Interviewer: This site on a GFA family protein mixes greasy side chains with charged ones and a largely polar tail, so a binder has to cover the former while finding hydrogen-bond partners for the rest.

The target is: MKQQAKCLCGKVSITVSGKPELSIVCNCTNCQRRTGSPFAAILYFPDNQVVAQSGETKSYQFRVESGNTNTTFFCPDCGSTVFFRVDLFQGQTGIAAGCFNDPDIPMPAASAWTKSKYRWVQFPEDLLLLEKQVPSHTSV

The starting antibody Fv is: VH: EVQLQQSGAELVRPGALVKLSCKASGFSHKHYYMHWVKQRPEQGLEWIGRINSSNENTIYDPKFQGKASITADTSSNTAYLQLSSLTSEDTAVYYCARTGLVTEKPDDVYWGQGTSVTVSS VL: DIQMTQSPASLSVSVGETVTITCRASENIDDELAWYQQKQGKSPQLLVYAADNLADGVPSRFSGSGSGTQYSLKINSLQSEDFGNYYCQHNQNGQQVTFGGGTKLEIK

The predicted pose of the binder on its target:
């Protein structure tokens, strides 16, 4: 199964196959400023599931509070950030969930960085809420 | 109240196939890695591989490519380890271990009780 | 693949002594190291994660240390319940998990 994400103007696209490794919401202040929205929704796919990429991008790299580096890739014409690469998930590509325009994308596994969540934002009752991002590389 | 319950001991012949199970109960979250670990008698721990419950993708240690197959049935909260072409080298205790796909507590790891597999002619 | 070399393979010591077990990684693992205790016939139990953080319920006589490629588990004032096997473990972000060869801790 293939799914395509696009920037606002359609010039930048990325196509993936199969299911994501992780679906997540992030409430951190970097994600809020980057998107201009109370939170970001991201799907992470193994790089070998990225089957096509089209259009020129510009990138922006920054360090998050955990010390990890995030590199965003955005359309230079319309400004939409479509995909990311982060040190925390080496070998994977993060894709902005909204760029799929598909209400049936997988439900998030968690809502991360709730310490900076906007007070009026509410998530489904059974969604795991994380105060901070958890290191994924500690035990077993 | 959380626990991982593994299937019972197996006595099997060389060349046979065995399928072990690990059933999770009491967990509130359904997004996890399930790992399988081998321990031969009086030997150390060897990681076999793991499955991601959200997409069923598996990763195996190269030593177990072609020997082990890890699957899961999310409707029954059960993970499986299948071992093929059994030899005496496969005689071991096999553990399952579960971690959340994301978690606030990095020490939040749970182990099953182990399943003994004996391969004898 | 990252190799984990654990030493010593065994120790024979008395209650009340202080014990140090070491683990060397073949390359820098950025403190991504755990220590497990396994008593005979039981499942492994996590003692230390991220090199120097004690897991919940672990007595303070246990401590982890190290960085880069060299890591240690220290047990101060050894108790009779501390005898058993100890393993270091590295988890490369779910892509590979590697255990050290183990250390058998015995009563002298």
């Amino acid at each position: 199964m293939k799914q395509q994400a696009k920037c606002l103007c359609g010039k930048v696209s990325i196509t993936v196959s199969g299911k994501p490794e992780l679906s997540i919401v992030c409430n951190c202040t970097n994600c809020q400023r980057r998107t201009g929205s109370p939170f970001a929704a991201i799907l992470y796919f193994p790089d070998n599931q990225v089957v096509a990429q089209s259009g020129e991008t510009k990138s922006y790299q920054f360090r998050v509070e955990s010390g990890n580096t995030n590199t965003t890739f955005f359309c230079p014409d319309c400004g939409s950030t479509v995909f990311f690469r982060v040190d925390l998930f080496q070998g994977q590509t993060g894709i902005a969930a909204g760029c799929f325009n598909d209400p049936d994308i997988p439900m998030p596994a968690a809502s991360a960085w709730t310490k900076s969540k906007y007070r009026w934002v509410q998530f489904p009752e059974d969604l795991l809420l994380l105060e901070k991002q958890v290191p994924s590389h500690t035990s077993v | 109240e959380v626990q991982l319950q593994q299937s019972g001991a197996e006595l099997v012949r060389p060349g046979a196939l065995v399928k072990l199970s690990c059933k999770a109960s009491g967990f509130s979250h359904k997004h996890y890695y399930m790992h399988w670990v081998k321990q031969r008698p009086e030997q150390g721990l060897e990681w076999i591989g793991r499955i991601n419950s959200s997409n069923e993708n598996t990763i195996y240690d190269p030593k177990f490519q072609g020997k082990a197959s890890i699957t899961a049935d999310t409707s029954s909260n059960t993970a499986y380890l299948q071992l093929s072409s059994l030899t005496s080298e496969d005689t071991a205790v096999y553990y399952c271990a579960r971690t959340g796909l994301v978690t606030e507590k990095p020490d939040d790891v749970y182990w099953g009780q182990g399943t003994s597999v004996t391969v004898s002619s | 693949d990252i190799q984990m070399t654990q030493s010593p393979a065994s120790l024979s010591v008395s209650v009340g002594e202080t014990v140090t077990i070491t683990c060397r990684a073949s390359e820098n693992i950025d403190d991504e190291l755990a220590w497990y205790q396994q008593k005979q016939g039981k499942s492994p139990q996590l003692l230390v994660y991220a090199a120097d953080n004690l897991a919940d319920g672990v007595p303070s006589r246990f401590s982890g240390s190290g960085s880069g490629t060299q890591y240690s588990l220290k047990i101060n004032s050894l108790q009779s319940e501390d005898f058993g096997n100890y393993y270091c473990q590295h988890n490369q972000n779910g892509q590979q998990v590697t255990f050290g060869g183990g250390t058998k801790l015995e009563i002298k």

How do they meet?

Designer: All structures and binding outcomes here are predictions from modeled interfaces, not measurements. Antibody residues are marked heavy or light and numbered sequentially along each chain; unmarked residues are the target's.

Heavy R50 forms a salt bridge with E21, which also takes hydrogen bonds from heavy Y33, heavy N52 and heavy N55. The heavy CDR3 loop covers L22, L130 and V134, while light E32 and light N93 hydrogen-bond to H137 and the L88 backbone, respectively.

Interviewer: How's binding affected by heavy E104->T/light N91->T?

Designer: Negatively, by prediction. Heavy E104 lies against L130 and hydrogen-bonds to the E131 backbone, despite their like charges, and light N91 only grazes H137. Threonine removes that repulsion but has less reach. The mutant cannot be placed reliably, so the cause stays open.

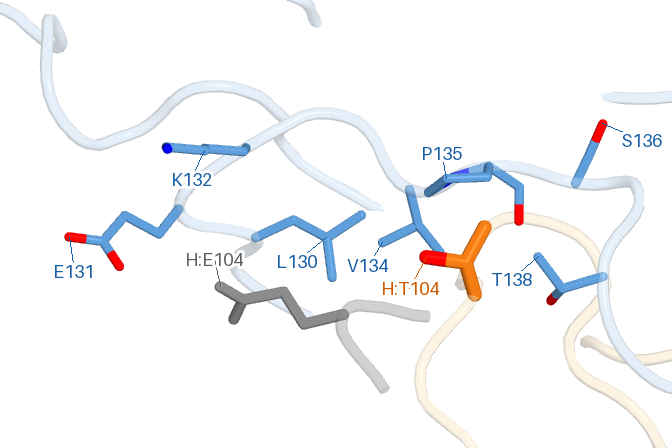
Heavy E104->T is laid onto the parent's pose near L130, E131 and V134, with the old side chain gray, the new one orange and target residues blue. Here and below, any dashes link polar atoms that lie close in one sampled model; a bond that most other predictions lack is treated as absent in the text.

Interviewer: Does heavy E104->Q/light N93->D leave binding unchanged?

Designer: No, predicted binding goes down. Glutamine keeps glutamate's length without its charge. Aspartate, however, cannot donate a side-chain hydrogen bond, which may cost light N93's link to the L88 backbone. That is inference, since the new contacts are uncertain.

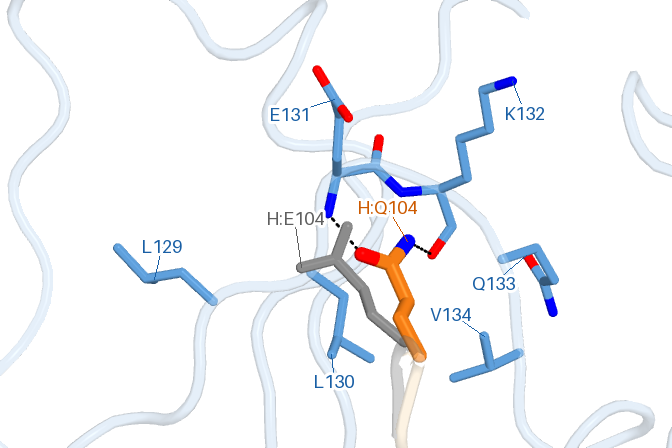
Heavy E104->Q is shown with L130, E131 and K132.

Interviewer: Is the light N91->Q/light V97->L mutant worth pursuing for binding?

Designer: No, it is predicted to bind worse. Light N91 skims H137, and light V97 has no lasting target contact. Both mutations add bulk and might crowd the light CDR3 loop, but no dependable structure confirms this.

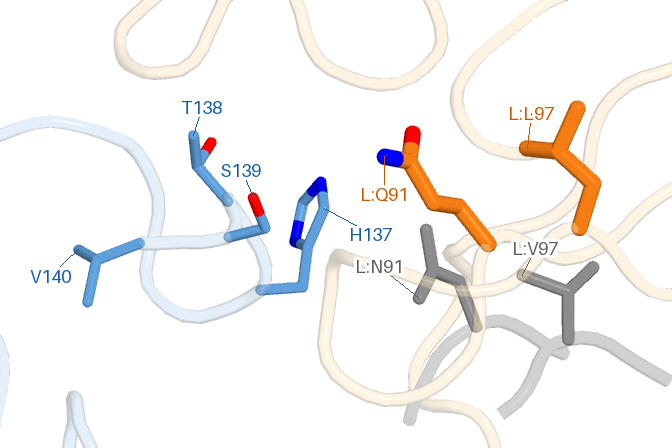
Light N91->Q/light V97->L appears beside H137 through V140.

Interviewer: Say whether heavy H35->L/light Q89->L raises binding.

Designer: It doesn't; computed binding is about flat. Neither position holds the target steadily, before or after. The pose shifts and heavy V102 picks up I24, with no evident net benefit. The starting design remains the parent sequence.

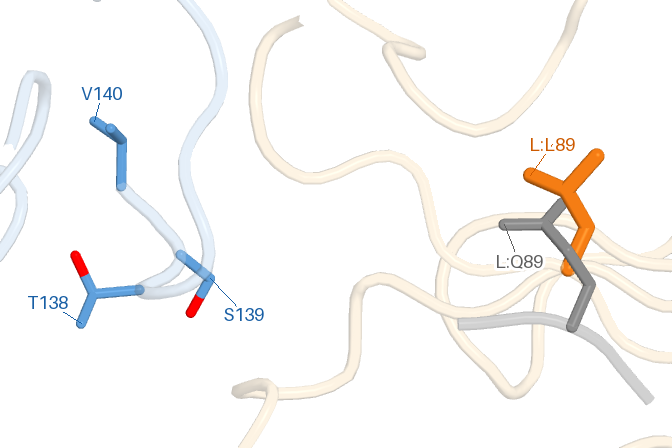
Light Q89->L is shown with T138, S139 and V140.

Interviewer: How's binding affected by heavy H31->F/heavy N55->S?

Designer: Positively, in the prediction, and this becomes the parent sequence. Heavy F31 keeps histidine's contact with A109, and its nonpolar ring may suit that methyl group better. Heavy S55 retains the bond to E21 but gives up K19 and the P20 backbone. Elsewhere, light V97 gains V140 and heavy Y33 loses its bond to E21. Neither mutation can take the credit alone.

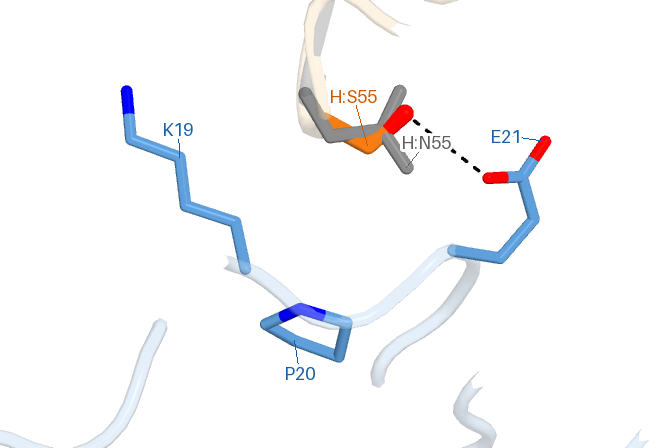
Heavy N55->S is shown with K19, P20 and E21.

Interviewer: Does heavy N57->E/light Y49->H leave binding unchanged?

Designer: No, predicted binding drops sharply. In the parent sequence, heavy N57 hydrogen-bonds to E21 and Q49, while light Y49, in the framework, brushes T138. Glutamate would replace a donor with a negative charge beside E21. Repulsion is plausible, though the mutant's placement is unresolved.

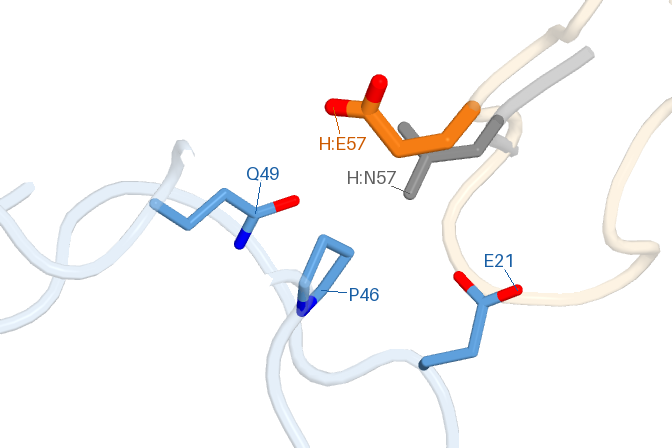
Heavy N57->E appears with E21, P46 and Q49.

Interviewer: Is heavy S55->W/heavy E104->R worth pursuing for binding?

Designer: No, it is expected to bind far worse. Heavy S55 bonds to E21, and heavy E104 now rests against L128 and L130. Tryptophan may be too large for serine's place, and arginine brings a long, charged side chain to the leucines. Without a trustworthy pose, both ideas are tentative.

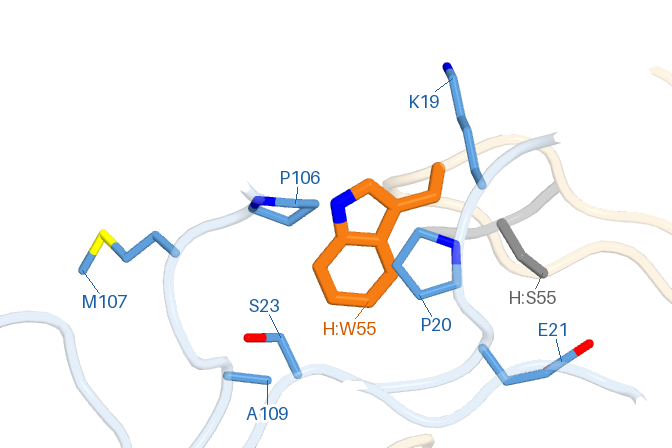
Heavy S55->W is shown with K19, E21 and P106.

Interviewer: Say whether heavy F31->Y/heavy S55->V/heavy L101->I/heavy V109->A raises binding.

Designer: It doesn't; it lowers predicted binding greatly. The original residues contact A109, E21, L22 and V140, respectively. Tyrosine adds a hydroxyl, valine removes one, isoleucine moves a branch and alanine shortens a hydrophobic side chain. Any of these could matter, and no reliable complex separates them.

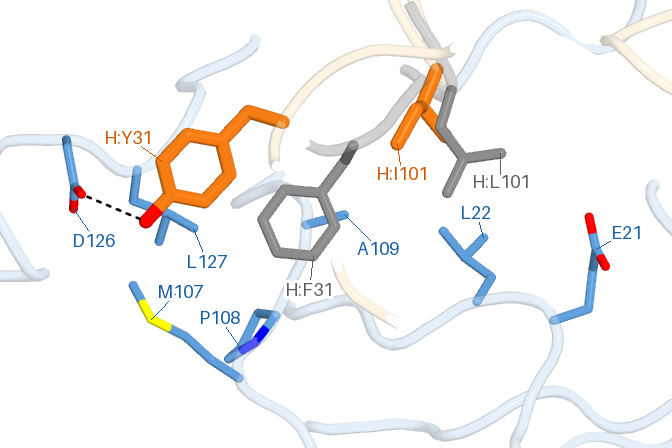
Heavy F31->Y/heavy L101->I appears with E21, L22 and A109.

Interviewer: How's binding affected by heavy F31->Y/heavy N52->R?

Designer: Very negatively, by prediction. Heavy N52 fits against E21, bonding to both its backbone and side chain. Arginine offers a complementary charge but probably cannot reproduce that geometry. The new arrangement is uncertain, and the added hydroxyl near A109 may share the blame.

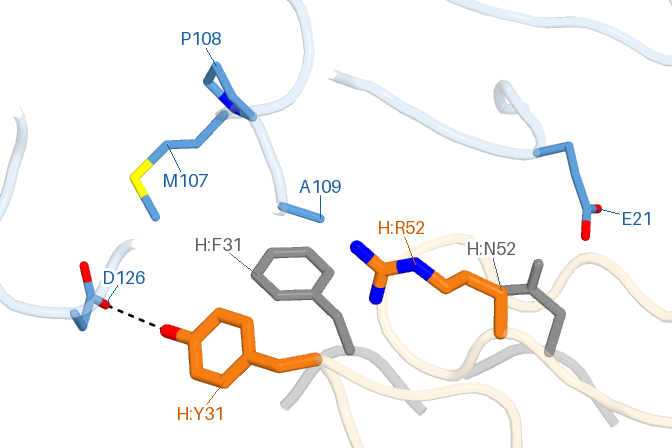
Heavy F31->Y/heavy N52->R is shown with E21, P108 and A109.

Interviewer: Does heavy F31->V/heavy V102->A leave binding unchanged?

Designer: No, computed binding falls a long way. Heavy F31 covers A109, and heavy V102 nestles among L22, L130 and V134. Shrinking both presumably buries less nonpolar surface, although the model cannot settle where this mutant sits.

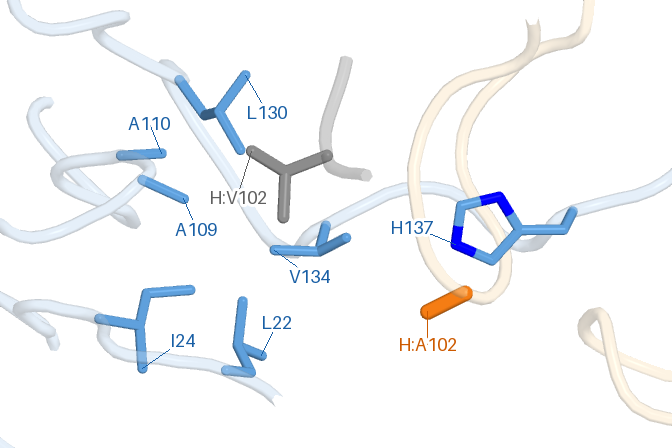
Heavy V102->A is laid onto the parent's pose near L22, L130 and V134.

Interviewer: Is heavy H29->N/heavy G100->A/heavy E104->P/light E32->Y worth pursuing for binding?

Designer: Yes, it is predicted to bind better, and it becomes the parent sequence. Light E32 only grazes H137 by this stage, whereas light Y32 lies against S136 and H137 and bonds to the S136 backbone. Heavy P104 keeps L128 and L130 without a charge, and may stiffen the loop. Heavy position 29 still just brushes L128, and heavy position 100 still has no steady partner.

Light D30's backbone and light A50 also engage H137, and heavy F31 reaches P108, while light N91 loses a bond to the S139 backbone. The closer fit around H137 may help, but these mutations are only judged together.

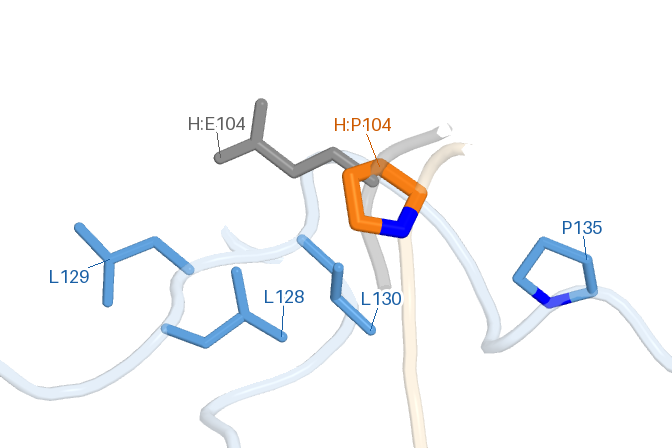
Heavy E104->P is shown with L128, L130 and P135.

Interviewer: Say whether heavy T99->Q/heavy T103->S raises binding.

Designer: It does, in the prediction, and both mutations join the parent sequence. Heavy T99 touches V140; the longer glutamine instead hydrogen-bonds to T138. Heavy S103, like the threonine, only skims L128, L130 and P135. Light Y36 gains contact and a hydrogen bond with S139. Meanwhile, heavy V102 trades L22 and V134 for L128, and heavy F31 loses P108. Better polar pairing with the tail plausibly outweighs those losses.

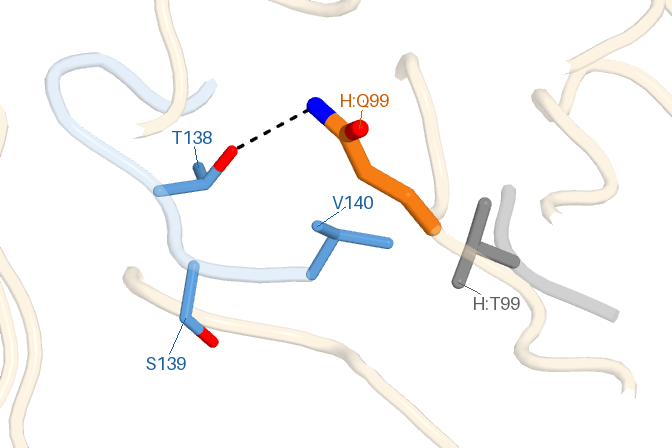
Heavy T99->Q appears with T138, S139 and V140.

Interviewer: How's binding affected by heavy S55->F/heavy N57->R/heavy L101->I/light Y32->S?

Designer: Negatively, and the predicted loss is large. Heavy F55 extends serine's K19 contact to P20, E21 and P106. But heavy R57 keeps the Q49 bond while losing the one to E21, heavy I101 hardly reaches L22, and light S32 gives up H137 for a faint touch on T138. Light D30 and light Y36 also lose their bonds to the tail. The extra aromatic contact apparently cannot compensate.

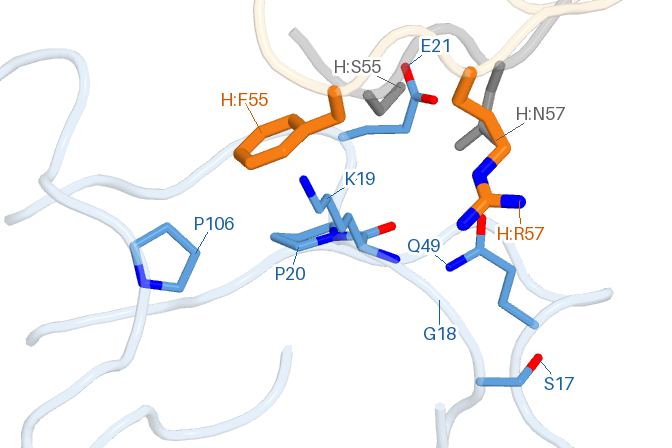
Heavy S55->F/heavy N57->R is shown with K19, E21, Q49 and P106.

Interviewer: Does heavy Q99->M/light Q92->S leave binding unchanged?

Designer: No, predicted binding goes down steeply. Methionine resembles glutamine in size but lacks its amide, and heavy M99 leans on S136 instead of bonding to T138. The shorter light S92 loses the hydrogen bond to Q90. The tail bonds from light D30 and light Y36 vanish too. New contacts with L128, V134 and N68 seem a poor exchange for that polar network.

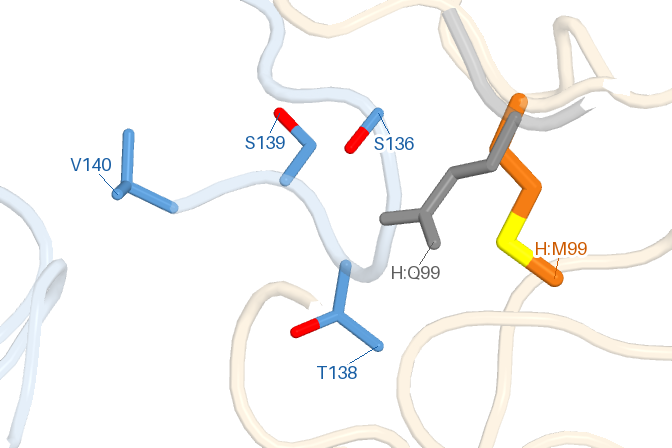
Heavy Q99->M appears with S136, T138 and S139.

Interviewer: Which design comes out best overall?

Designer: The one carrying heavy H29->N/heavy H31->F/heavy N55->S/heavy T99->Q/heavy G100->A/heavy T103->S/heavy E104->P/light E32->Y. It is predicted to bind far better than the start, and its interface is modeled with confidence.

Its sequence is: VH: EVQLQQSGAELVRPGALVKLSCKASGFSNKFYYMHWVKQRPEQGLEWIGRINSSSENTIYDPKFQGKASITADTSSNTAYLQLSSLTSEDTAVYYCARQALVSPKPDDVYWGQGTSVTVSS VL: DIQMTQSPASLSVSVGETVTITCRASENIDDYLAWYQQKQGKSPQLLVYAADNLADGVPSRFSGSGSGTQYSLKINSLQSEDFGNYYCQHNQNGQQVTFGGGTKLEIK

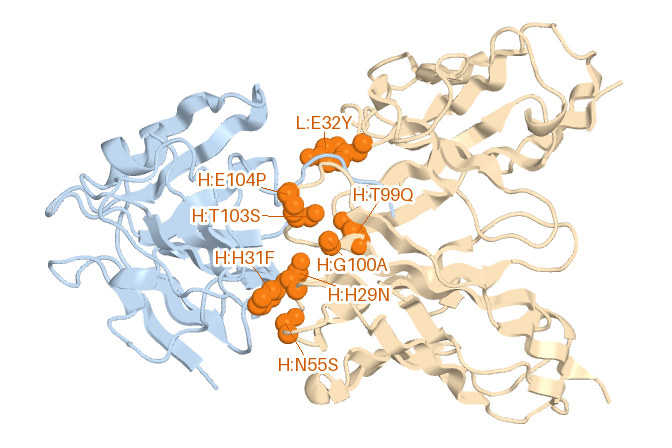
The whole final complex shows the target in pale blue and the binder in pale orange, with side chains that differ from the start as orange spheres.

Interviewer: What does this target want from a binder?

Designer: Around E21, the predictions favor compact, neutral hydrogen-bonding groups, heavy N52 and heavy N57, with a small heavy S55 alongside. For the nonpolar surface, they favor heavy F31 on A109, heavy L101 on L22, heavy V102 against A109, A110 and L128, and heavy P104 on L130.

Along the tail, they favor aromatic light Y32 against H137, and polar partners for T138 and S139: heavy Q99, heavy D107, light Y36 and light N91. V140 sits among residues from both chains, including heavy V109, heavy W111 and light V97. The amides of light Q92 and light N93 add bonds to Q90 and the L88 backbone.

The predictions discourage bulky or newly charged replacements around E21, trimming the hydrophobic contacts, and removing bonded amides. Because every mutant combines mutations, these preferences are inferred from groups of changes, and none is established for a single position.